The binder covers a surface of the type A flavoprotein FprA from Methanosarcinales that is formed mainly by loops, with adjoining helices and a short stretch of strand. Exposed nonpolar side chains lie among polar amides there, and basic residues border the site.

Target sequence: MAKLEIVYFSQLGHTKKMASAIAEGAGSKGVDTTIKPVSMLLSINEIEGTDAIAIGAPTQNSNIPRQVRTLLEKMEGLNLGGMPAAAFGSYGFSGEAPDMISDKLRSMGMDVVGVVRALKKPDETVLAECRKLGEELALKIEG

Starting minibinder, 74 residues: QEPFEEDEEFDELADRLEERLEEVVREGARTGDLAEAYEFAREVFRILHPDWGEEELEETKRNYVEYIVRALQQ

Folding the sequences together gives this model.
Amino acid sequence: MAKLEIVYFSQLGHTKKMASAIAEGAGSKGVDTTIKPVSMLLSINEIEGTDAIAIGAPTQNSNIPRQVRTLLEKMEGLNLGGMPAAAFGSYGFSGEAPDMISDKLRSMGMDVVGVVRALKKPDETVLAECRKLGEELALKIEG
Amino acid sequence: QEPFEEDEEFDELADRLEERLEEVVREGARTGDLAEAYEFAREVFRILHPDWGEEELEETKRNYVEYIVRALQQ
């Protein structure tokens, strides 16, 4: 069965809610989806065994939070080229983190299919975009 | 699958704490004394993330308070 890994950092639950919506969208297409906070990732090898990945983080002071920056650095040691990927996250001020995550994923040769961001708490419009992103990830795995 | 009662409880608590935290930070920015804001932010994130260590708590509280202060100066 095709697998999607969603790894996120979230401080107020906003990015976590986006992760759940992405999983819902991918699950609607029959993809086996795992959602983990970055702190619960036991080994980078979990990412090596997946068919697609979505990485989420809120923007912290115009940057990606340290925990996700560390994850991305560890991913650089893997062979992830061509893997479908996505970035997402909430923001309160400037919202740079999802674009920065996307840039790093692309630098690893990954096929970034989309980026979704939410001002503070994601509303239903943003959650629908997250579900669509999950569907797009699923279709890329199957296609 | 079953409703996500724990997630709903987290969301409700986080919403209430976020609202109150914003109020405390705004008051501190107005008075020029953010000590209470930093202490409250730390406690909010400890409540919401009991498994976080000191480094995560300190980084997150600082980034959050700075975010609001910057927003108020816009």

Every structure and outcome described here is computationally predicted rather than measured.

In the starting model, acidic residues of the binder's first helix pair with target Lys16, Lys17, Lys120 and Lys121. The second helix and the following loop meet the target around Gln11 and Leu12, while the third helix runs from target Arg66 and Gln67, past Gln60 and Asn61, to Phe93. Each round makes one or two replacements in the incumbent, the best binder design so far.

## Round 1: L48I and N63E

According to the prediction, L48I with N63E makes the binder worse at holding the target. Binder Leu48, in the second helix, only grazes target Gln11 and Leu12, whereas binder Asn63, in the third, hydrogen-bonds to target Gln60 and Asn61. Glutamate cannot donate hydrogen bonds as the amide does, which may matter, but the variant cannot be placed reliably and neither replacement is isolated.

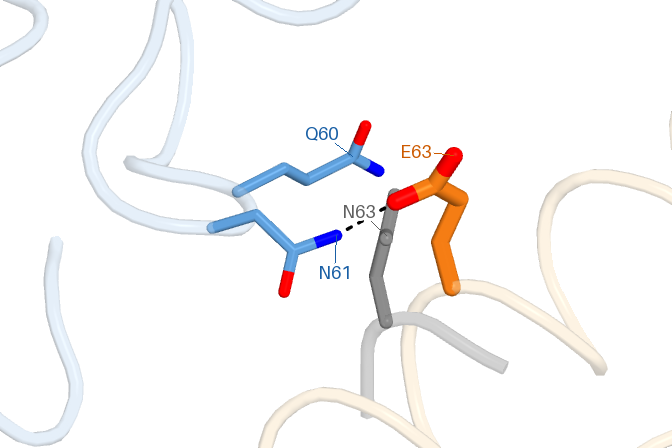
The N63E site, with the old side chain in gray, the new one in orange, and target Gln60 and Asn61 in blue. Here and below, any dashes link polar atoms that lie close in one sampled model; the text goes by what most predictions agree on, which may be fewer bonds.

## Round 2: L48K

In the L48K variant, predicted recognition of the target is poorer than in the incumbent. The leucine's light contact with target Gln11 and Leu12 gives way to an uncertain binding arrangement. A charge may be unwelcome beside the target's leucine, or may disturb the binder's own packing.

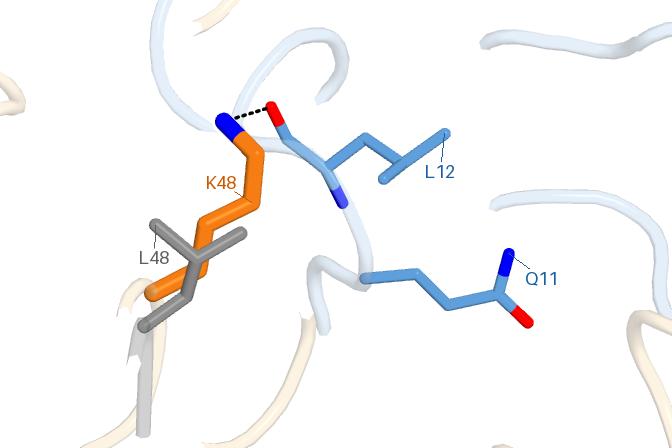
L48K beside target Gln11 and Leu12.

## Round 3: D7W and E59Q

Carrying D7W and E59Q, the modelled complex appears less stable than the incumbent's. Binder Asp7, in the first helix, forms a salt bridge with target Lys16, and binder Glu59, in the third, forms one with target Arg66. The variant has no dependable placement. Removing charges that complement this basic border is a plausible cause, although the two effects cannot be separated.

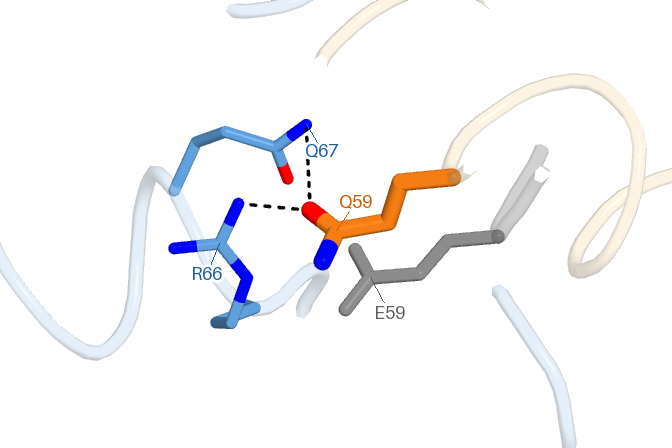
E59Q with target Arg66 and Gln67.

## Round 4: E66H

E66H is predicted to make the binder no better or worse at holding the target. This third-helix glutamate only brushes target Asn61, and histidine finds no lasting partner. Elsewhere, binder Glu22 loses its salt bridge to target Lys120 and binder Trp52 its contact with target Gln11, suggesting that neither is decisive.

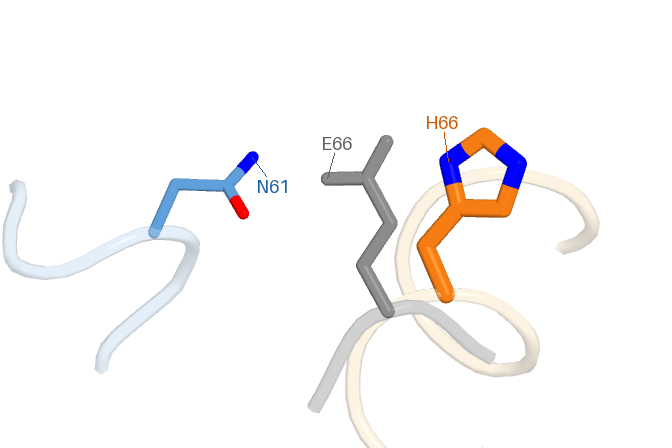
E66H near target Asn61.

## Round 5: E18V and Y64I

In the variant with E18V and Y64I, computed recognition is about equal to the incumbent's. At position 18 of the first helix, valine preserves glutamate's packing against target Leu12 but gives up the hydrogen bond to target His14. Isoleucine at third-helix position 64, like the tyrosine, makes only marginal contact. New packing against target Gly13 and Phe93 may offset contacts lost with target Lys120 and Gln67.

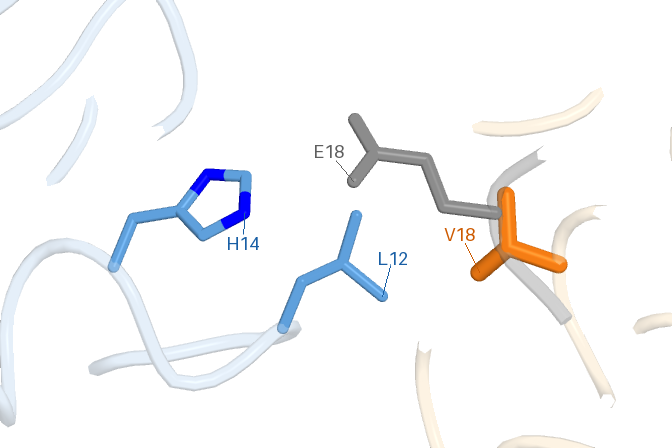
E18V with target Leu12 and His14.

## Round 6: E55D

With E55D, the modelled complex appears about as stable as the incumbent's. Neither acid engages the target consistently from this third-helix position, so shortening the side chain plausibly costs little. Binder Phe10 gains contact with target Leu12 without evident benefit, and the starting design remains the incumbent.

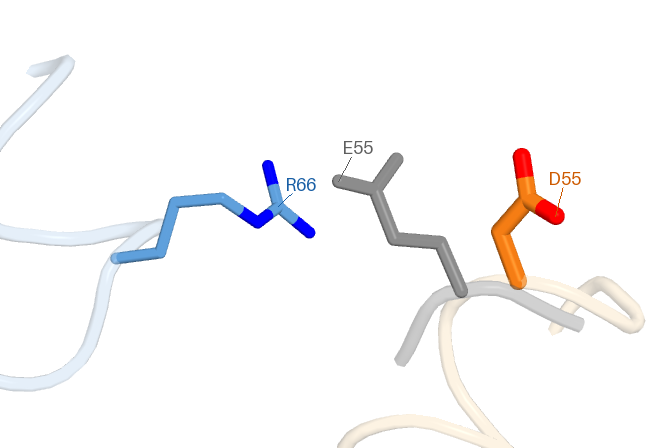
E55D near target Arg66.

## Round 7: E56T

According to the prediction, E56T makes the binder better at holding the target. The original third-helix glutamate lies against target Gln67 and hydrogen-bonds to it. Threonine keeps a hydrogen bond to that residue and packs against target Phe9, probably because it offers both a hydroxyl for the amide and a methyl for the ring.

Elsewhere, binder Phe10 settles against target Gly13 and binder Asp51 hydrogen-bonds to target Ser39, while binder Trp52 leaves target Gln11. E56T is carried forward in the new incumbent.

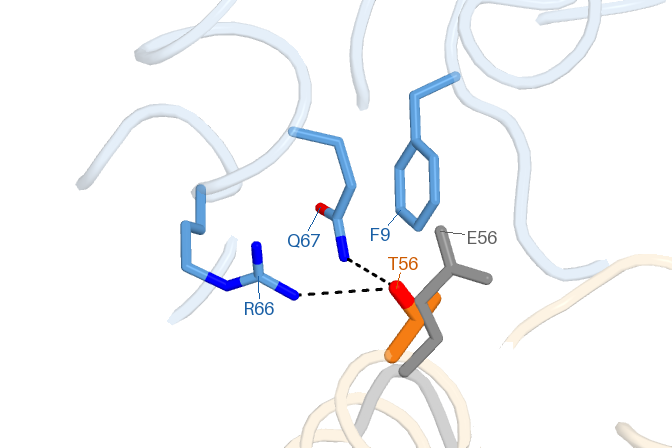
E56T among target Phe9, Arg66 and Gln67.

## Round 8: F45W and E59Q

In the variant with F45W and E59Q, predicted recognition is far poorer than in the incumbent. Binder Phe45, in the second helix, rests on target Gln11 and Leu12, and binder Glu59 pairs with target Arg66. The larger indole may crowd the loop, and glutamine cannot form the salt bridge, but no trustworthy arrangement emerges to distinguish these explanations.

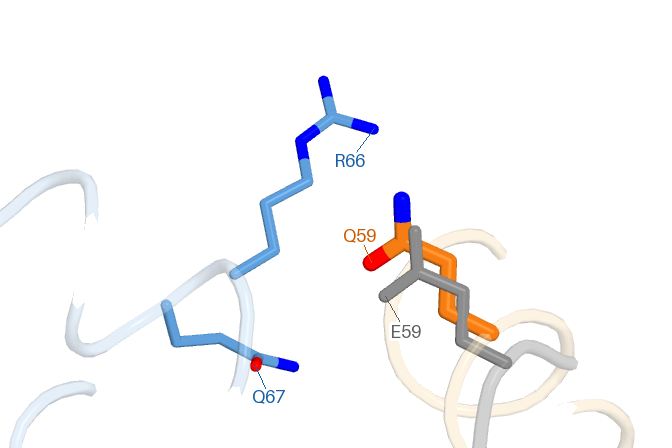
E59Q beside target Arg66 and Gln67.

## Round 9: P3I and F45L

Carrying P3I and F45L, the modelled complex appears much less stable than the incumbent's. Binder Pro3, in the N-terminal loop, scarcely reaches target Met40, and isoleucine makes no persistent contact. Leucine at binder position 45 merely skims target Gln11 and Leu12, which phenylalanine covers. Binder Leu48 gains packing against target Leu12, while binder Glu55 loses a salt bridge to target Arg66 that it makes in this incumbent. The missing ring is the likelier cause, though P3I may contribute.

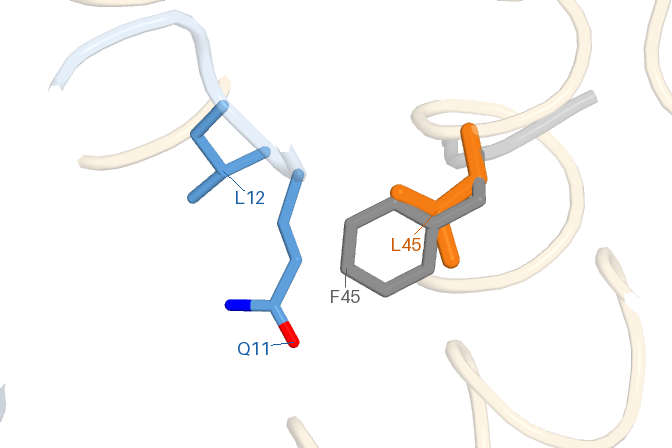
F45L with target Gln11 and Leu12.

## Round 10: L48E and R70N

L48E with R70N is predicted to make the binder far worse at holding the target. Binder Arg70, in the third helix, hydrogen-bonds to target Asn61, which the shorter asparagine hardly reaches. Glutamate at binder position 48 loses the slight contact with target Leu12. Contacts with target Lys16, Gly13 and Arg66 also disappear, although binder Tyr67 gains hydrogen bonds to the target backbone. Together with L48K, this suggests that charge suits position 48 poorly, but R70N may share the blame.

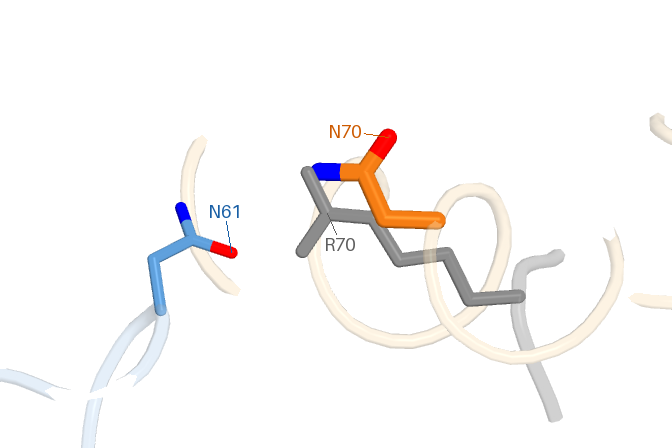
R70N near target Asn61.

## Round 11: H49Y and T56L

In the variant with H49Y and T56L, computed recognition is poorer than in the incumbent. Tyrosine at binder loop position 49 reproduces histidine's hydrogen bonds to the backbone of target Ser10 and Gln11. Leucine at binder position 56 lies against target Phe9 and Gln67 but cannot make threonine's hydrogen bond. That loss may contribute, as may contacts lost elsewhere with target Ser39, Asn61 and Arg66, and H49Y cannot be assumed harmless.

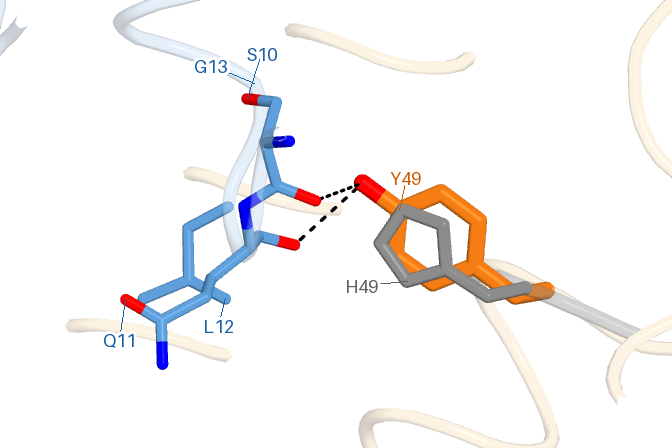
H49Y alongside target Ser10, Gln11, Leu12 and Gly13.

## Round 12: R70K

Carrying R70K, the modelled complex appears about as stable as the incumbent's. Lysine gives up arginine's hydrogen bond to target Asn61, only brushing that residue and its neighbour Ser62. The bond therefore seems dispensable here, at least when a long, positive side chain remains.

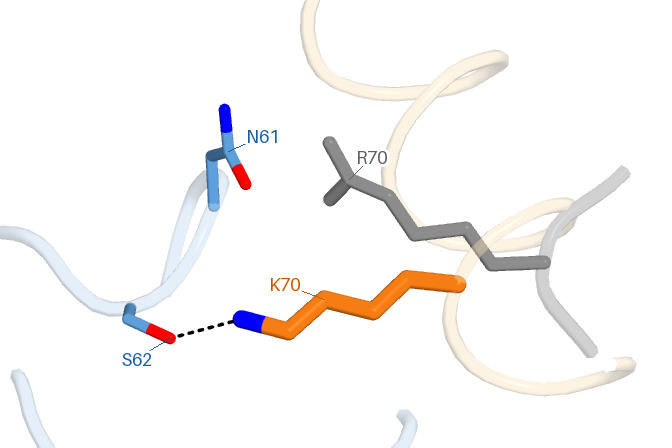
R70K near target Asn61 and Ser62.

## Round 13: A35S

According to the prediction, A35S leaves the binder no better or worse at holding the target. Neither alanine nor serine has a regular target partner at this second-helix position. The hydrogen bond from binder Arg70 to target Asn61 disappears, again without apparent cost.

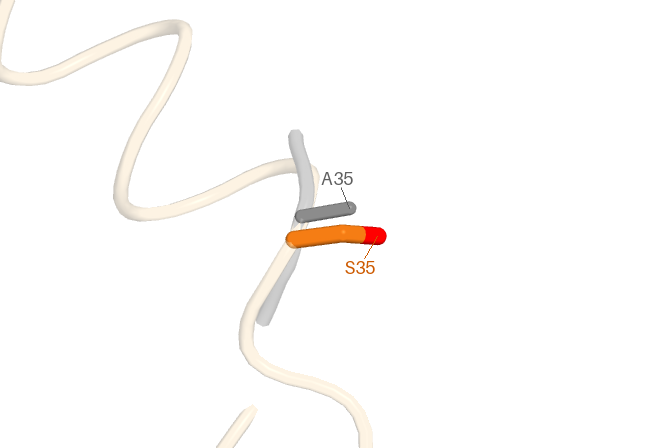
A35S, with no target residue close enough to be drawn.

## Round 14: E18N and F45I

With E18N and F45I, predicted recognition is far poorer than in the incumbent. Binder Glu18 and Phe45 both pack against target Leu12, from different helices, and the variant yields no reliable binding geometry. A shorter polar side chain and the loss of an aromatic ring may together leave that leucine poorly enclosed.

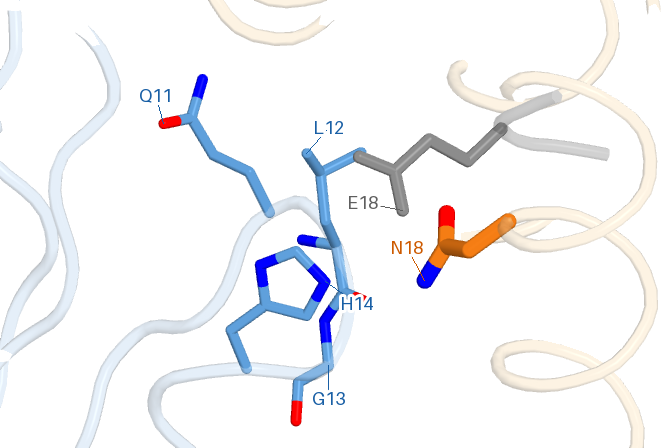
E18N with target Gln11, Leu12, Gly13 and His14.

## Round 15: E18N and E22D

Carrying E18N and E22D, the modelled complex appears much less stable than the incumbent's. Binder Glu18 contacts target Leu12 and His14, whereas Glu22, a turn along the same helix, only grazes target Lys120 in this incumbent. The variant's placement is too uncertain to assign contacts. Since valine is tolerated at position 18 in round 5, asparagine may offer too little nonpolar surface, although E18N is never tested alone.

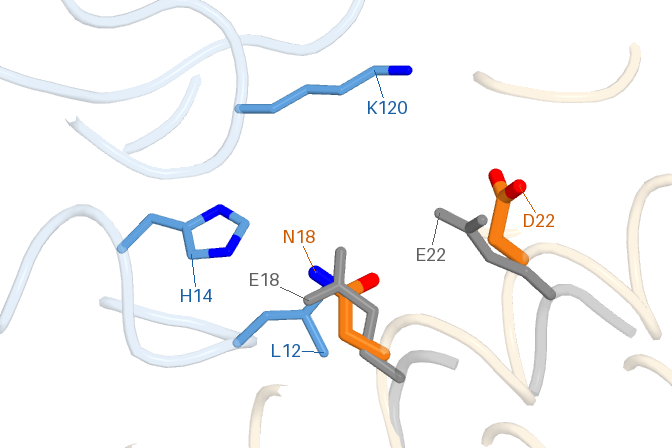
E18N and E22D with target Leu12, His14 and Lys120.

## Round 16: E66Q and Y67D

E66Q with Y67D is predicted to make the binder far better at holding the target. Both lie in the third helix, where position 66 has no consistent target contact before or after. Binder Tyr67 rests on target Gly92, whereas aspartate hydrogen-bonds to the backbone of target Asn61 and packs against target Phe93. Binder Ala71 also gains contact with that ring, while the bond from binder Asp51 to target Ser39 is lost.

A short hydrogen-bond acceptor may let the helix fit these loops more closely. The contacts point to Y67D, but its effect is not isolated, and both replacements pass into the new incumbent.

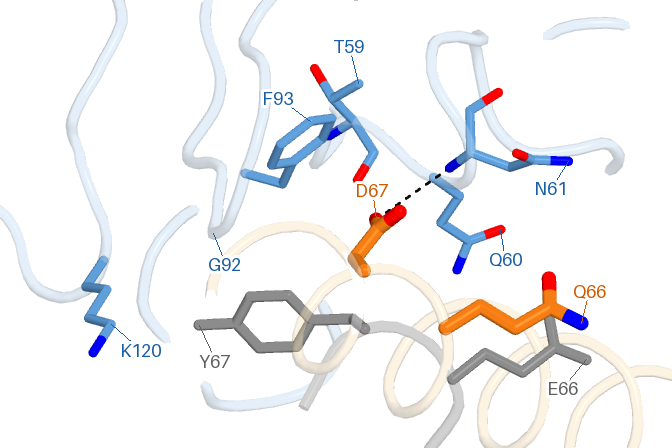
Y67D and E66Q with target Thr59, Gln60, Asn61, Gly92, Phe93 and Lys120.

## Round 17: G53S and R70K

In the variant with G53S and R70K, predicted recognition roughly equals the incumbent's. Binder loop position 53 has no stable target contact as either glycine or serine. Lysine at binder position 70 retains arginine's hydrogen bond to target Asn61 and its packing against target Phe93, suggesting that either long, basic side chain serves.

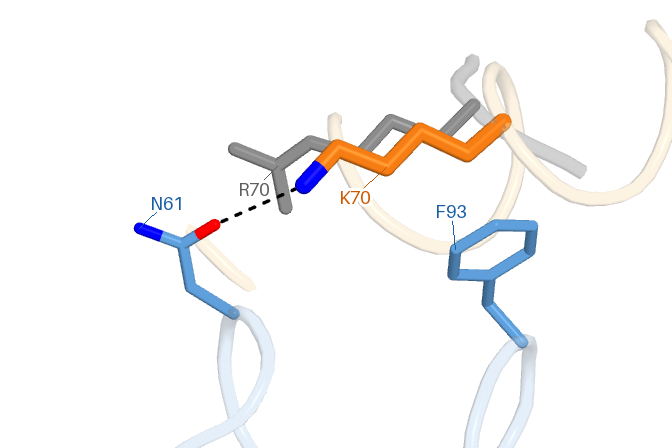
R70K with target Asn61 and Phe93.

## Round 18: Y64F

Carrying Y64F, the modelled complex appears about as stable as the incumbent's. Both rings pack against target Leu12, so the tyrosine hydroxyl seems to add little. The incumbent is retained.

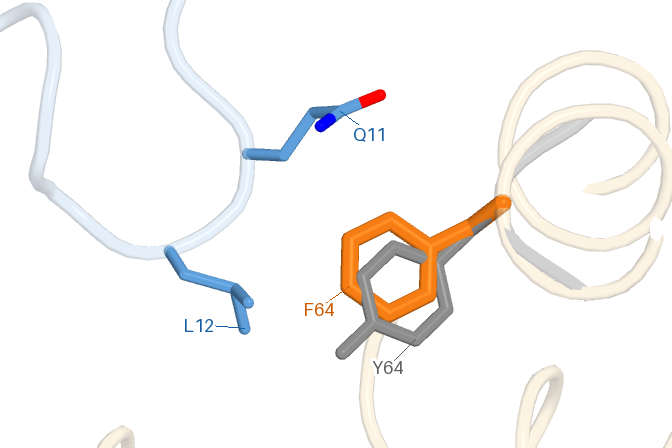
Y64F beside target Gln11 and Leu12.

## The resulting design and the target's preferences

The best design carries E56T, E66Q and Y67D. It is predicted to bind far better than the starting design, and its interface is modelled with confidence.

Final sequence: QEPFEEDEEFDELADRLEERLEEVVREGARTGDLAEAYEFAREVFRILHPDWGEETLEETKRNYVQDIVRALQQ

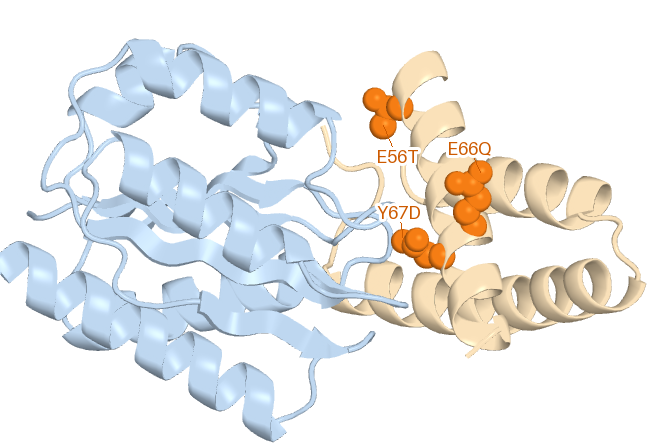
The whole final complex, with the target in pale blue, the binder in pale orange, and the side chains changed by E56T, E66Q and Y67D as orange spheres.

The predictions favor a binder that surrounds target Gln11 and Leu12 with rings, supplied by binder Phe10, Phe45, His49, Trp52 and either tyrosine or phenylalanine at position 64. Binder position 18 appears to need a side chain that can pack against the same leucine, as glutamate and valine do. At the border, the models favor acids: binder Asp7, Asp11 and Asp15 face target lysines, and binder Glu55 and Glu59 face target Arg66.

Along the third helix, they favor compact residues that combine packing with hydrogen bonding: binder Thr56 at target Phe9 and Gln67, binder Asn63 at target Gln60, and binder Asp67, tested only alongside E66Q, at target Asn61 and Phe93. Arginine or lysine suits binder position 70.

The predictions argue against charge at binder position 48 and, less certainly because the evidence comes from paired replacements, against replacing Phe45, neutralizing Glu59, or placing asparagine at position 18, leucine at 56 or glutamate at 63.